The starting design is a 121-residue nanobody (VHH) directed at a 4'-phosphopantetheinyl transferase domain-containing protein from Eubacteriales. All structures and binding outcomes here are computed predictions, and none comes from an experiment.

Target sequence: MVDSQMRGFIRQFTEKEIEEVLKQENQYIAFAKRFSLKEAVYKSLHTFEGIRSFQEIEILTDSNGILFVSLYGRIKEIADKNGISQILLSVSYERDTIVSMAFAE

Starting binder sequence: EVQLVESGGGVVQPGGSLRLSCAASGFTFSGYIMSWVRQAPGKGPEWVSSIFRRGSVTLYADSVKGRFTISRDNSKNTLYLQMNSLRPEDTALYYCARDSFGPFSDLYDYSSQGTLVTVSS

Folding the sequences together gives this model.
Amino acid sequence: MVDSQMRGFIRQFTEKEIEEVLKQENQYIAFAKRFSLKEAVYKSLHTFEGIRSFQEIEILTDSNGILFVSLYGRIKEIADKNGISQILLSVSYERDTIVSMAFAE
Amino acid sequence: EVQLVESGGGVVQPGGSLRLSCAASGFTFSGYIMSWVRQAPGKGPEWVSSIFRRGSVTLYADSVKGRFTISRDNSKNTLYLQMNSLRPEDTALYYCARDSFGPFSDLYDYSSQGTLVTVSS
């Protein structure tokens, strides 16, 4: 069942993110990890301006299973302006807690 | 100027089918999640279905799942809703809407005027 709250949450993800998450054993945890990482990436840029949707911060898995981020729209403009060429991601899940970190360099 | 113009409404018997179209102009259609919303006489708006930018992700209200199919053709800037197995309770004004993308703004930033679908027993 899709209600208005679930629809609002799902809209924060790109189609590619959703497609990847649907392949995971625990889809809820996979969504939560990516949402937490989007928040960490946003905070790592030290700005509260210019973003309307977390779809601008796309979290995907490379061929080695490592999560990486791609930026689009306004948040990409901010990163480029500040000379940020790479954002490193770290996430873990233990005892119902997700800990995520993002390092912009 | 953003414009959304729908068509395809009409009167149909229960069990019948209709296909709605929504022609979009004035914005990059392929960059938006699009939705169908309906409003029955005397009722508030009811979300029906949404389709993501590439069309690979679709969502449906439980009341229409299995009977309605949302689709889009980004080359024609057109959104569609195929409605099968129509029931009297599907009678409503149907309109298309563009998603605003905001987590606290579930509302659409633009919508069409609507096309009437009447399912008469």

Numbering is sequential along each chain. Binder residues 52 to 57 gather around the target's helical E15, also reaching I10, I18, E19 and Q55. Binder residues 99 to 103 meet target R11, Q12 and Q55, while binder W47 and D62 lie against the target's N-terminal end. Each trial mutates the best design so far, and only improvements are carried forward.

Trial 1 makes R53Y. The binder's arginine hydrogen-bonds to target Q55 and, through its backbone, to E15. The binder bearing R53Y is predicted to underperform the start. It has no reliable placement, so contacts cannot explain the loss.

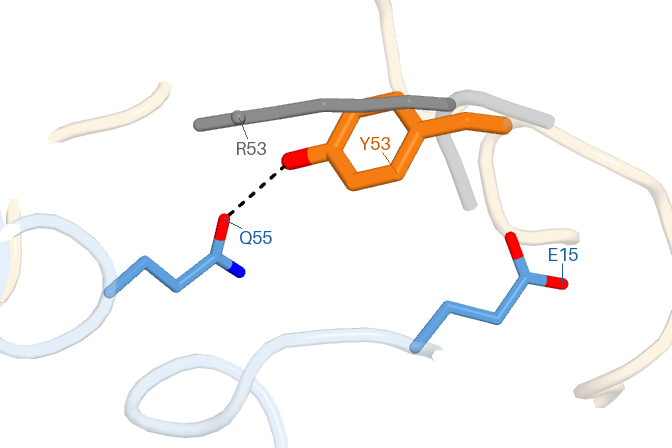
R53Y beside target E15 and Q55, with the old side chain gray, the new one orange and target residues blue. The close-ups each come from a single predicted structure, whose polar contacts are dashed; a bond that most other predictions lack is treated as absent in the text.

Trial 2 replaces the same arginine through R53S and adds S105G, at a serine without steady target contact. Following these mutations, modelled binding is weaker. The pose is uncertain, and neither mutation can be blamed alone.

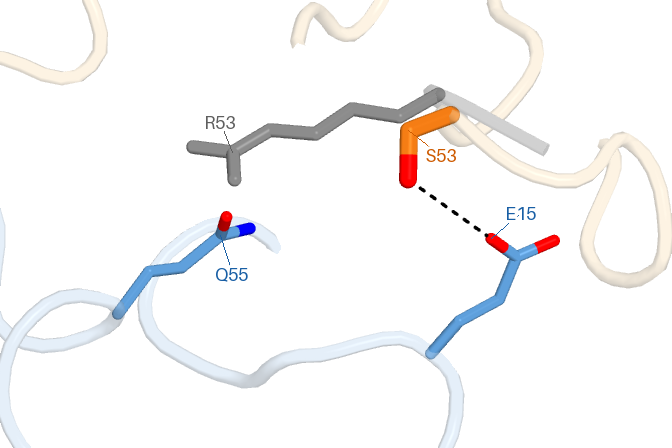
R53S with target E15 and Q55.

Trial 3 tries R53H, again replacing the partner of target E15 and Q55. This variant's predicted affinity sinks below that of the start. Histidine only grazes both residues, and a new backbone hydrogen bond from binder S105 to target R11 apparently fails to compensate.

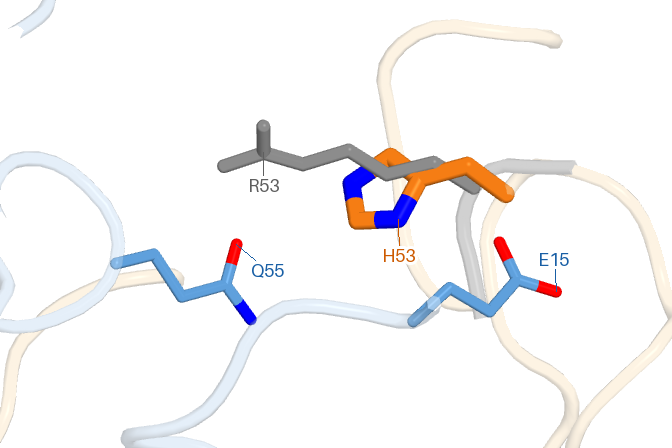
R53H with target E15 and Q55.

Trial 4 makes I33Y, where isoleucine lightly contacts target R11 and Q55. Computed binding strength shrinks sharply. No dependable pose emerges, though a bulky ring may simply not fit here.

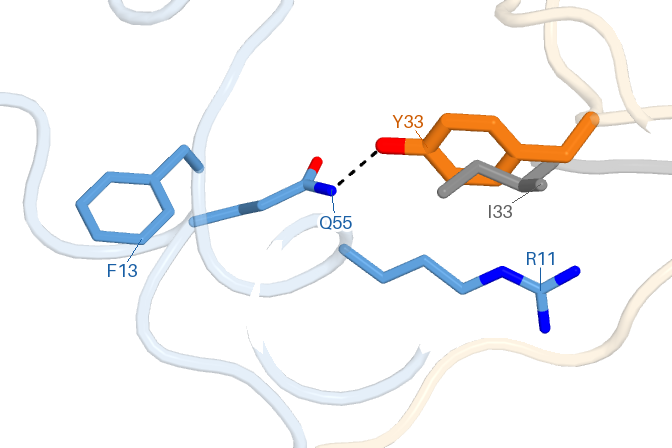
I33Y near target R11, F13 and Q55.

Trial 5 combines I33S with R54K. Binder R54 lies against target E15, bonds to it through the backbone, and forms salt bridges with E15 and E19. In predicted binding, this pair stands far below the start. Without a trustworthy pose, the cause could be either mutation or both.

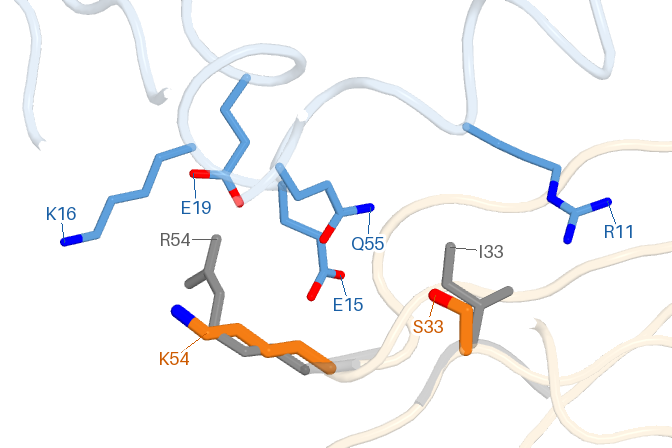
I33S and R54K with target R11, E15, K16, E19 and Q55.

Trial 6 makes G102N, at a glycine whose backbone hydrogen-bonds to target R11. With this mutation, the binder is expected to bind about equally well. The bond survives, plausibly because it needs no particular side chain, and the start remains the reference.

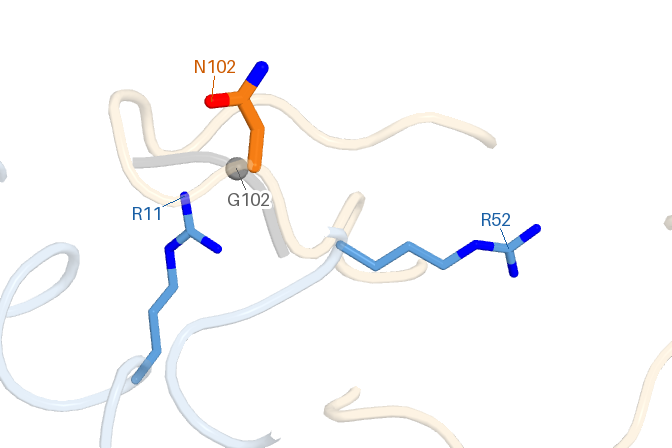
G102N with target R11 and R52.

Trial 7 pairs G102F at that glycine with S100M, at a serine that skims target R11. The binder bearing both is predicted to underperform the start. F102 keeps the backbone bond and meets target R52, while M100 has no steady contact. Binder F52 also gains contact with target R11, and binder D106 a salt bridge to R7, so the contacts leave the loss unexplained.

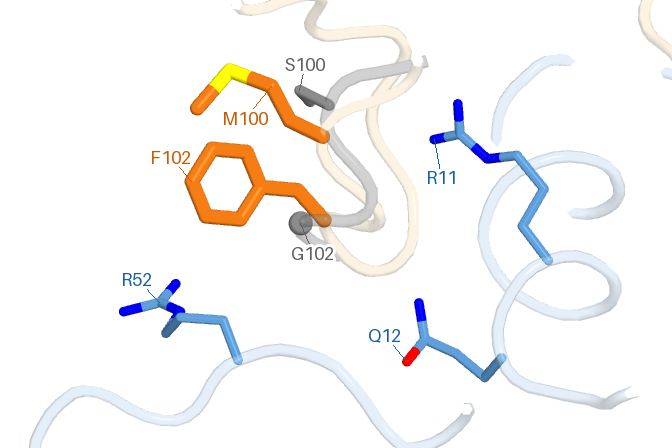
S100M and G102F with target R11, Q12 and R52.

Trial 8 makes F52I and R53Q. Binder F52 rests against target I10, E15 and I18, while R53 bonds to E15 and Q55. Following these mutations, modelled binding is about as strong as before, and neither is kept. The pose shifts, with both new residues against target E15, while binder G55 and S56 lose their hydrogen bonds to it. New contacts from binder I33, W47 and V57 to target I10, D3 and L22, respectively, may offset that.

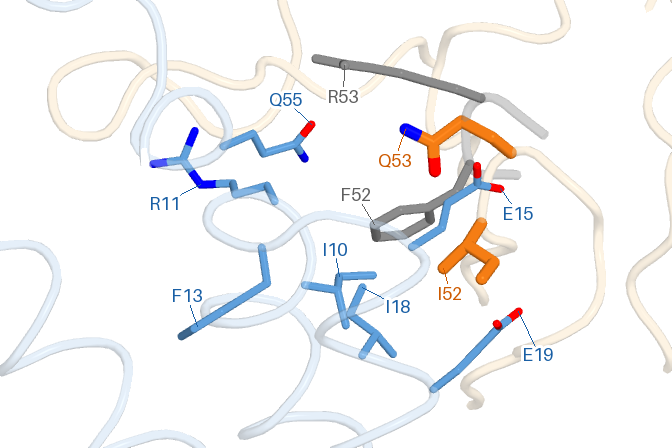
F52I and R53Q amid target I10, E15, I18 and Q55.

Trial 9 makes F52W, enlarging the ring that meets target I10, E15 and I18. Predicted affinity rises above the start, making this the best design so far. Tryptophan retains those contacts, adds target R11 and hydrogen-bonds to the backbone of F13, although binder D99 loses its packing against R11. The indole likely helps by offering both more surface and an NH donor, which phenylalanine lacks.

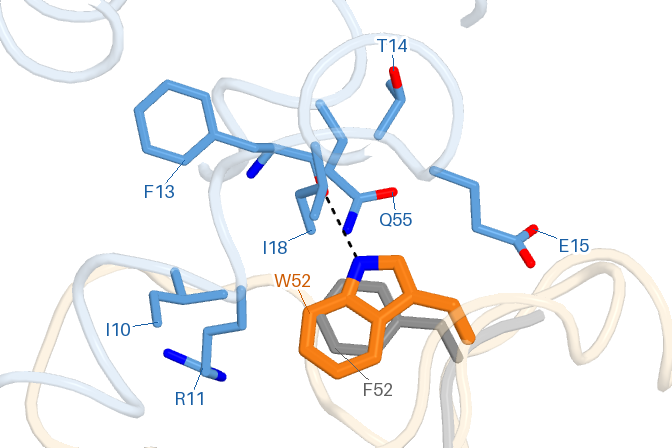
F52W amid target I10, R11, F13, E15 and I18.

Trial 10 adds G102T to the W52 design, at the glycine bonded to target R11. Computed binding strength holds about level, so glycine stays. Threonine only brushes target R11 and Q12. The lost bond may be balanced elsewhere: binder D99 settles against R11 again, F101 makes a backbone bond to target Q12, and F104 meets target F9.

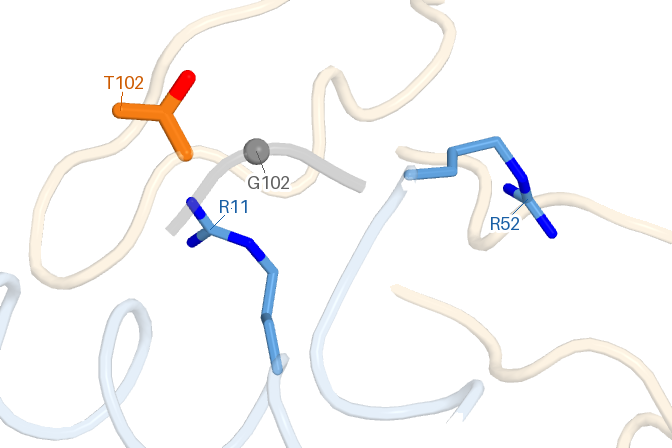
G102T with target R11 and R52.

Trial 11 makes S56D, at a serine that hydrogen-bonds to target E15 and E19. Its predicted standing is below the best design so far. The backbone bond to E15 remains, but a negative charge now sits beside two glutamates, probably turning attraction into repulsion.

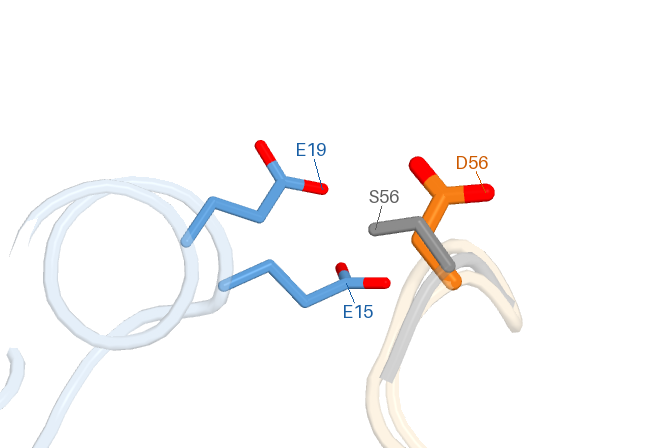
S56D with target E15 and E19.

Trial 12 makes R53Q alone, where arginine now hydrogen-bonds only to target Q55. With this mutation, the binder is expected to bind better, and Q53 joins W52 in the best design so far. Glutamine makes the same bond, so the contacts do not explain the gain. Perhaps a less flexible side chain costs less to hold in place.

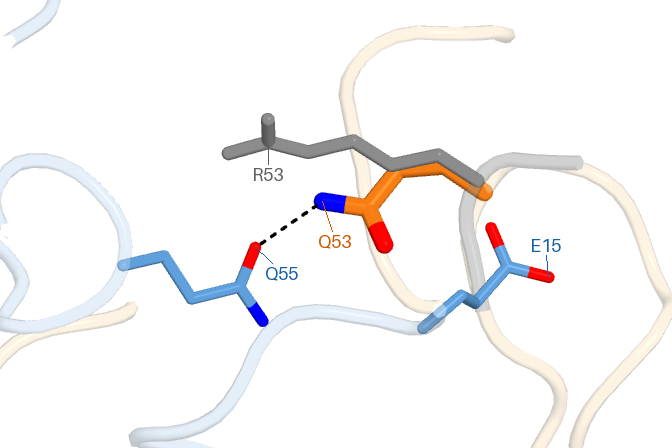
R53Q with target E15 and Q55.

Trial 13 combines L59Q and F101D. Binder L59 grazes target I10, and F101 lies against target R52 and S53. The binder bearing both is predicted to underperform the best design so far. Q59 only skims target V2, R7 and I10, and D101 hardly reaches R52. Binder G102 loses its bond to target R11. These losses seem to outweigh new contacts from binder P103 to target S53 and from Y108 to target R7.

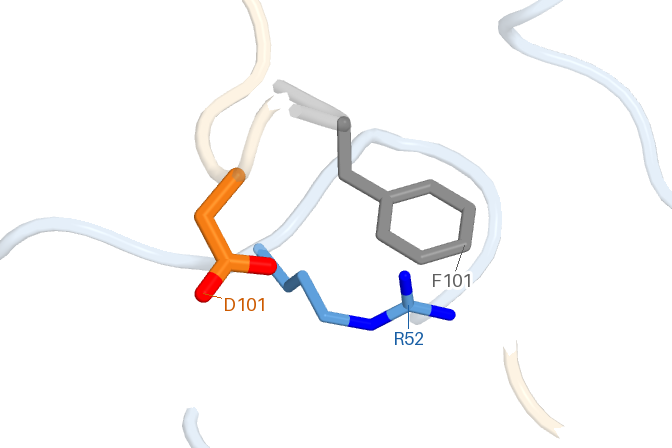
F101D near target R52, with the old binder laid onto the new pose.

Trial 14 makes F101L and L107Y, at residues resting against the target's R52–S53 loop and R11, respectively. Following these mutations, modelled binding is stronger, and both are carried forward. L101 makes a backbone hydrogen bond to target S53, while Y107 covers target G8 and R11 and bonds to the backbone of S4. Binder Q53 and S100 gain hydrogen bonds to target E15 and R11, and binder R54 a salt bridge to E19. This wider network probably helps, but neither mutation can take sole credit.

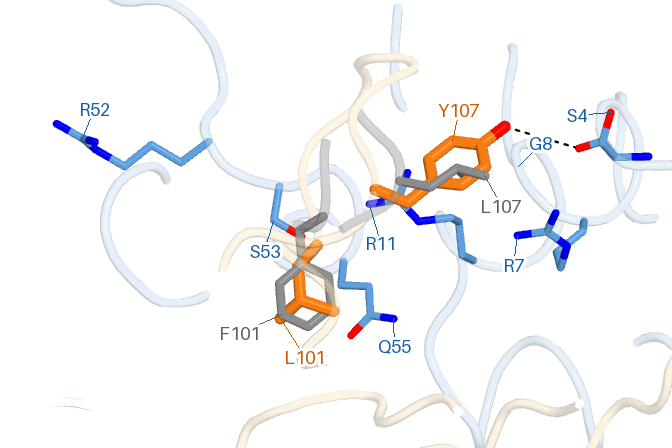
F101L and L107Y with target S4, G8, R11, R52 and S53.

Trial 15 makes P103S, at a proline now lying against target F54. Computed binding strength shrinks. Serine trades that contact for a backbone bond to target R11, suggesting that proline's nonpolar surface or rigidity is worth more.

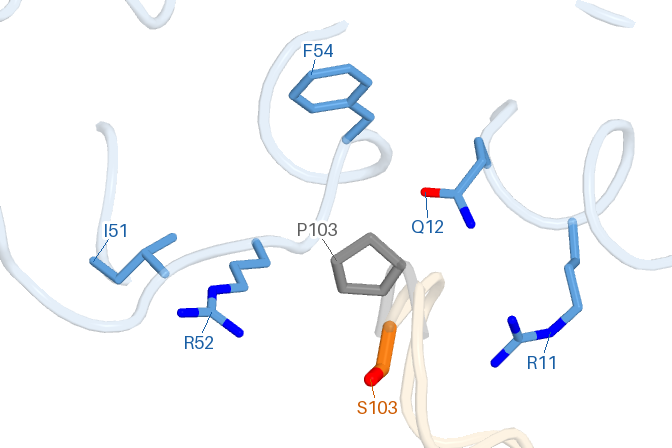
P103S with target R11, Q12 and F54.

Trial 16 makes L101I, where leucine's backbone bonds to target S53. In predicted binding, the variant ranks below the best design so far. Isoleucine only brushes target R11, R52 and S53. Binder S105 gains a backbone bond to R11, but S100 and Y107 lose their hydrogen bonds and P103 leaves target F54. Branching next to the backbone may distort the loop.

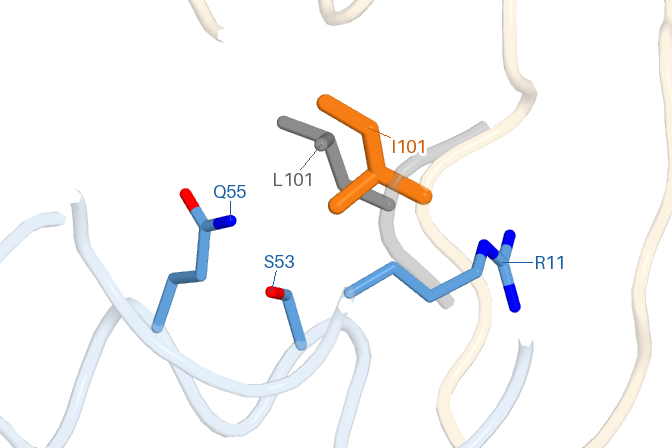
L101I with target R11, S53 and Q55.

Trial 17 combines R54Y and G55H. Both binder positions make backbone bonds to target E15, and R54 forms salt bridges with E15 and E19. With these mutations, the binder is expected to bind worse. The backbone bonds persist, so the lost salt bridges are a likely cause, although replacing glycine may contribute.

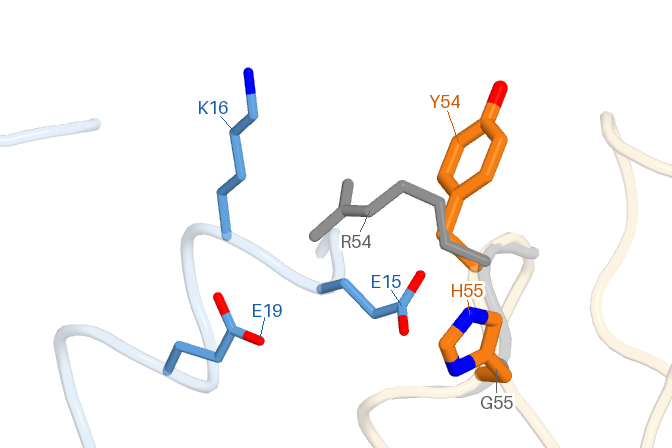
R54Y and G55H with target E15, K16 and E19.

Trial 18 makes D99N, at the aspartate that forms a salt bridge with target R11. The binder bearing D99N is predicted to underperform the best design so far. Asparagine still touches R11, but binder S100 and Y107 lose their hydrogen bonds, and Y107 leaves target G8. The charge pair seems to organize this loop, and a new one between binder D106 and target R7 does not replace it.

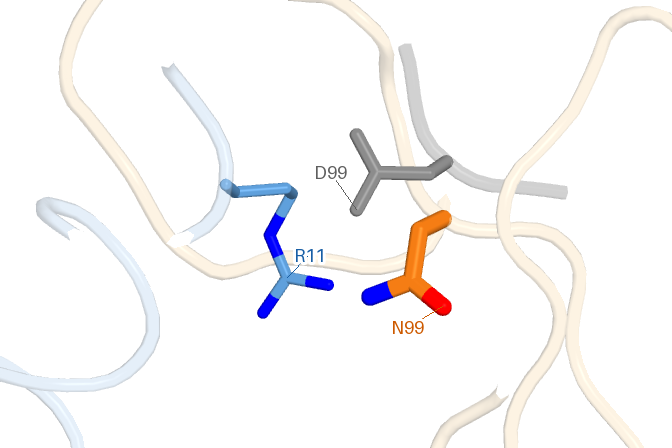
D99N with target R11.

Trial 19 makes Q53D, where glutamine bonds to target Q55 and, through its backbone, to E15. Following Q53D, modelled binding is weaker. Both bonds disappear, as does binder P103's contact with target F54, though binder S56 gains packing against E15. Repulsion between the aspartate and E15 is a likely cause.

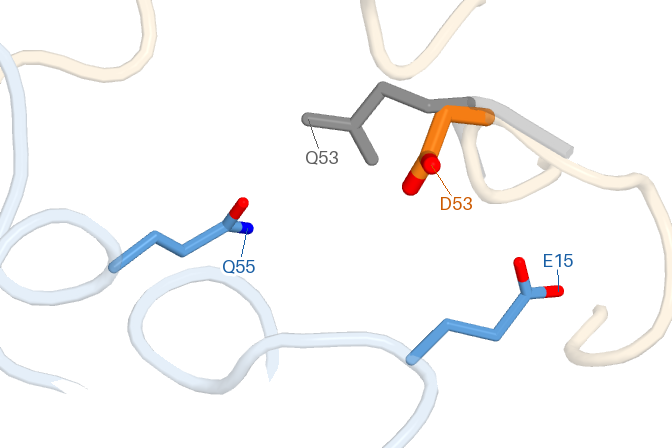
Q53D with target E15 and Q55.

The best design of the series is that of trial 14, carrying F52W, R53Q, F101L and L107Y. It is predicted to bind far better than the start, with a confidently modelled interface.

Final binder sequence: EVQLVESGGGVVQPGGSLRLSCAASGFTFSGYIMSWVRQAPGKGPEWVSSIWQRGSVTLYADSVKGRFTISRDNSKNTLYLQMNSLRPEDTALYYCARDSLGPFSDYYDYSSQGTLVTVSS

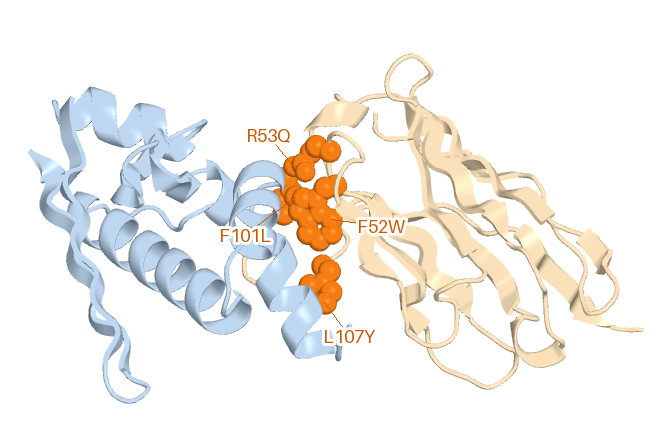
The final complex, with the target pale blue, the binder pale orange and side chains that differ from the start as orange spheres.

The predictions favor a binder that complements two charged sites on this target. At the acidic E15 and E19, they favor binder R54 for salt bridges, S56 as a neutral hydrogen-bond donor, and backbone bonds from positions 53 to 56. Alongside, binder position 52 suits tryptophan, spanning target I10 to I18, and position 53 suits a neutral glutamine reaching target Q55.

Around the target's basic R11, they favor an acidic binder D99, supported by S100, I33 and the L101 and Y107 pair, with P103 against target F54. Binder position 102 tolerates asparagine or threonine without gain. The predictions argue against acidic residues at binder positions 53 and 56, tyrosine or histidine at 53, tyrosine at 33, isoleucine at 101, serine at 103 and removing the charge at 99.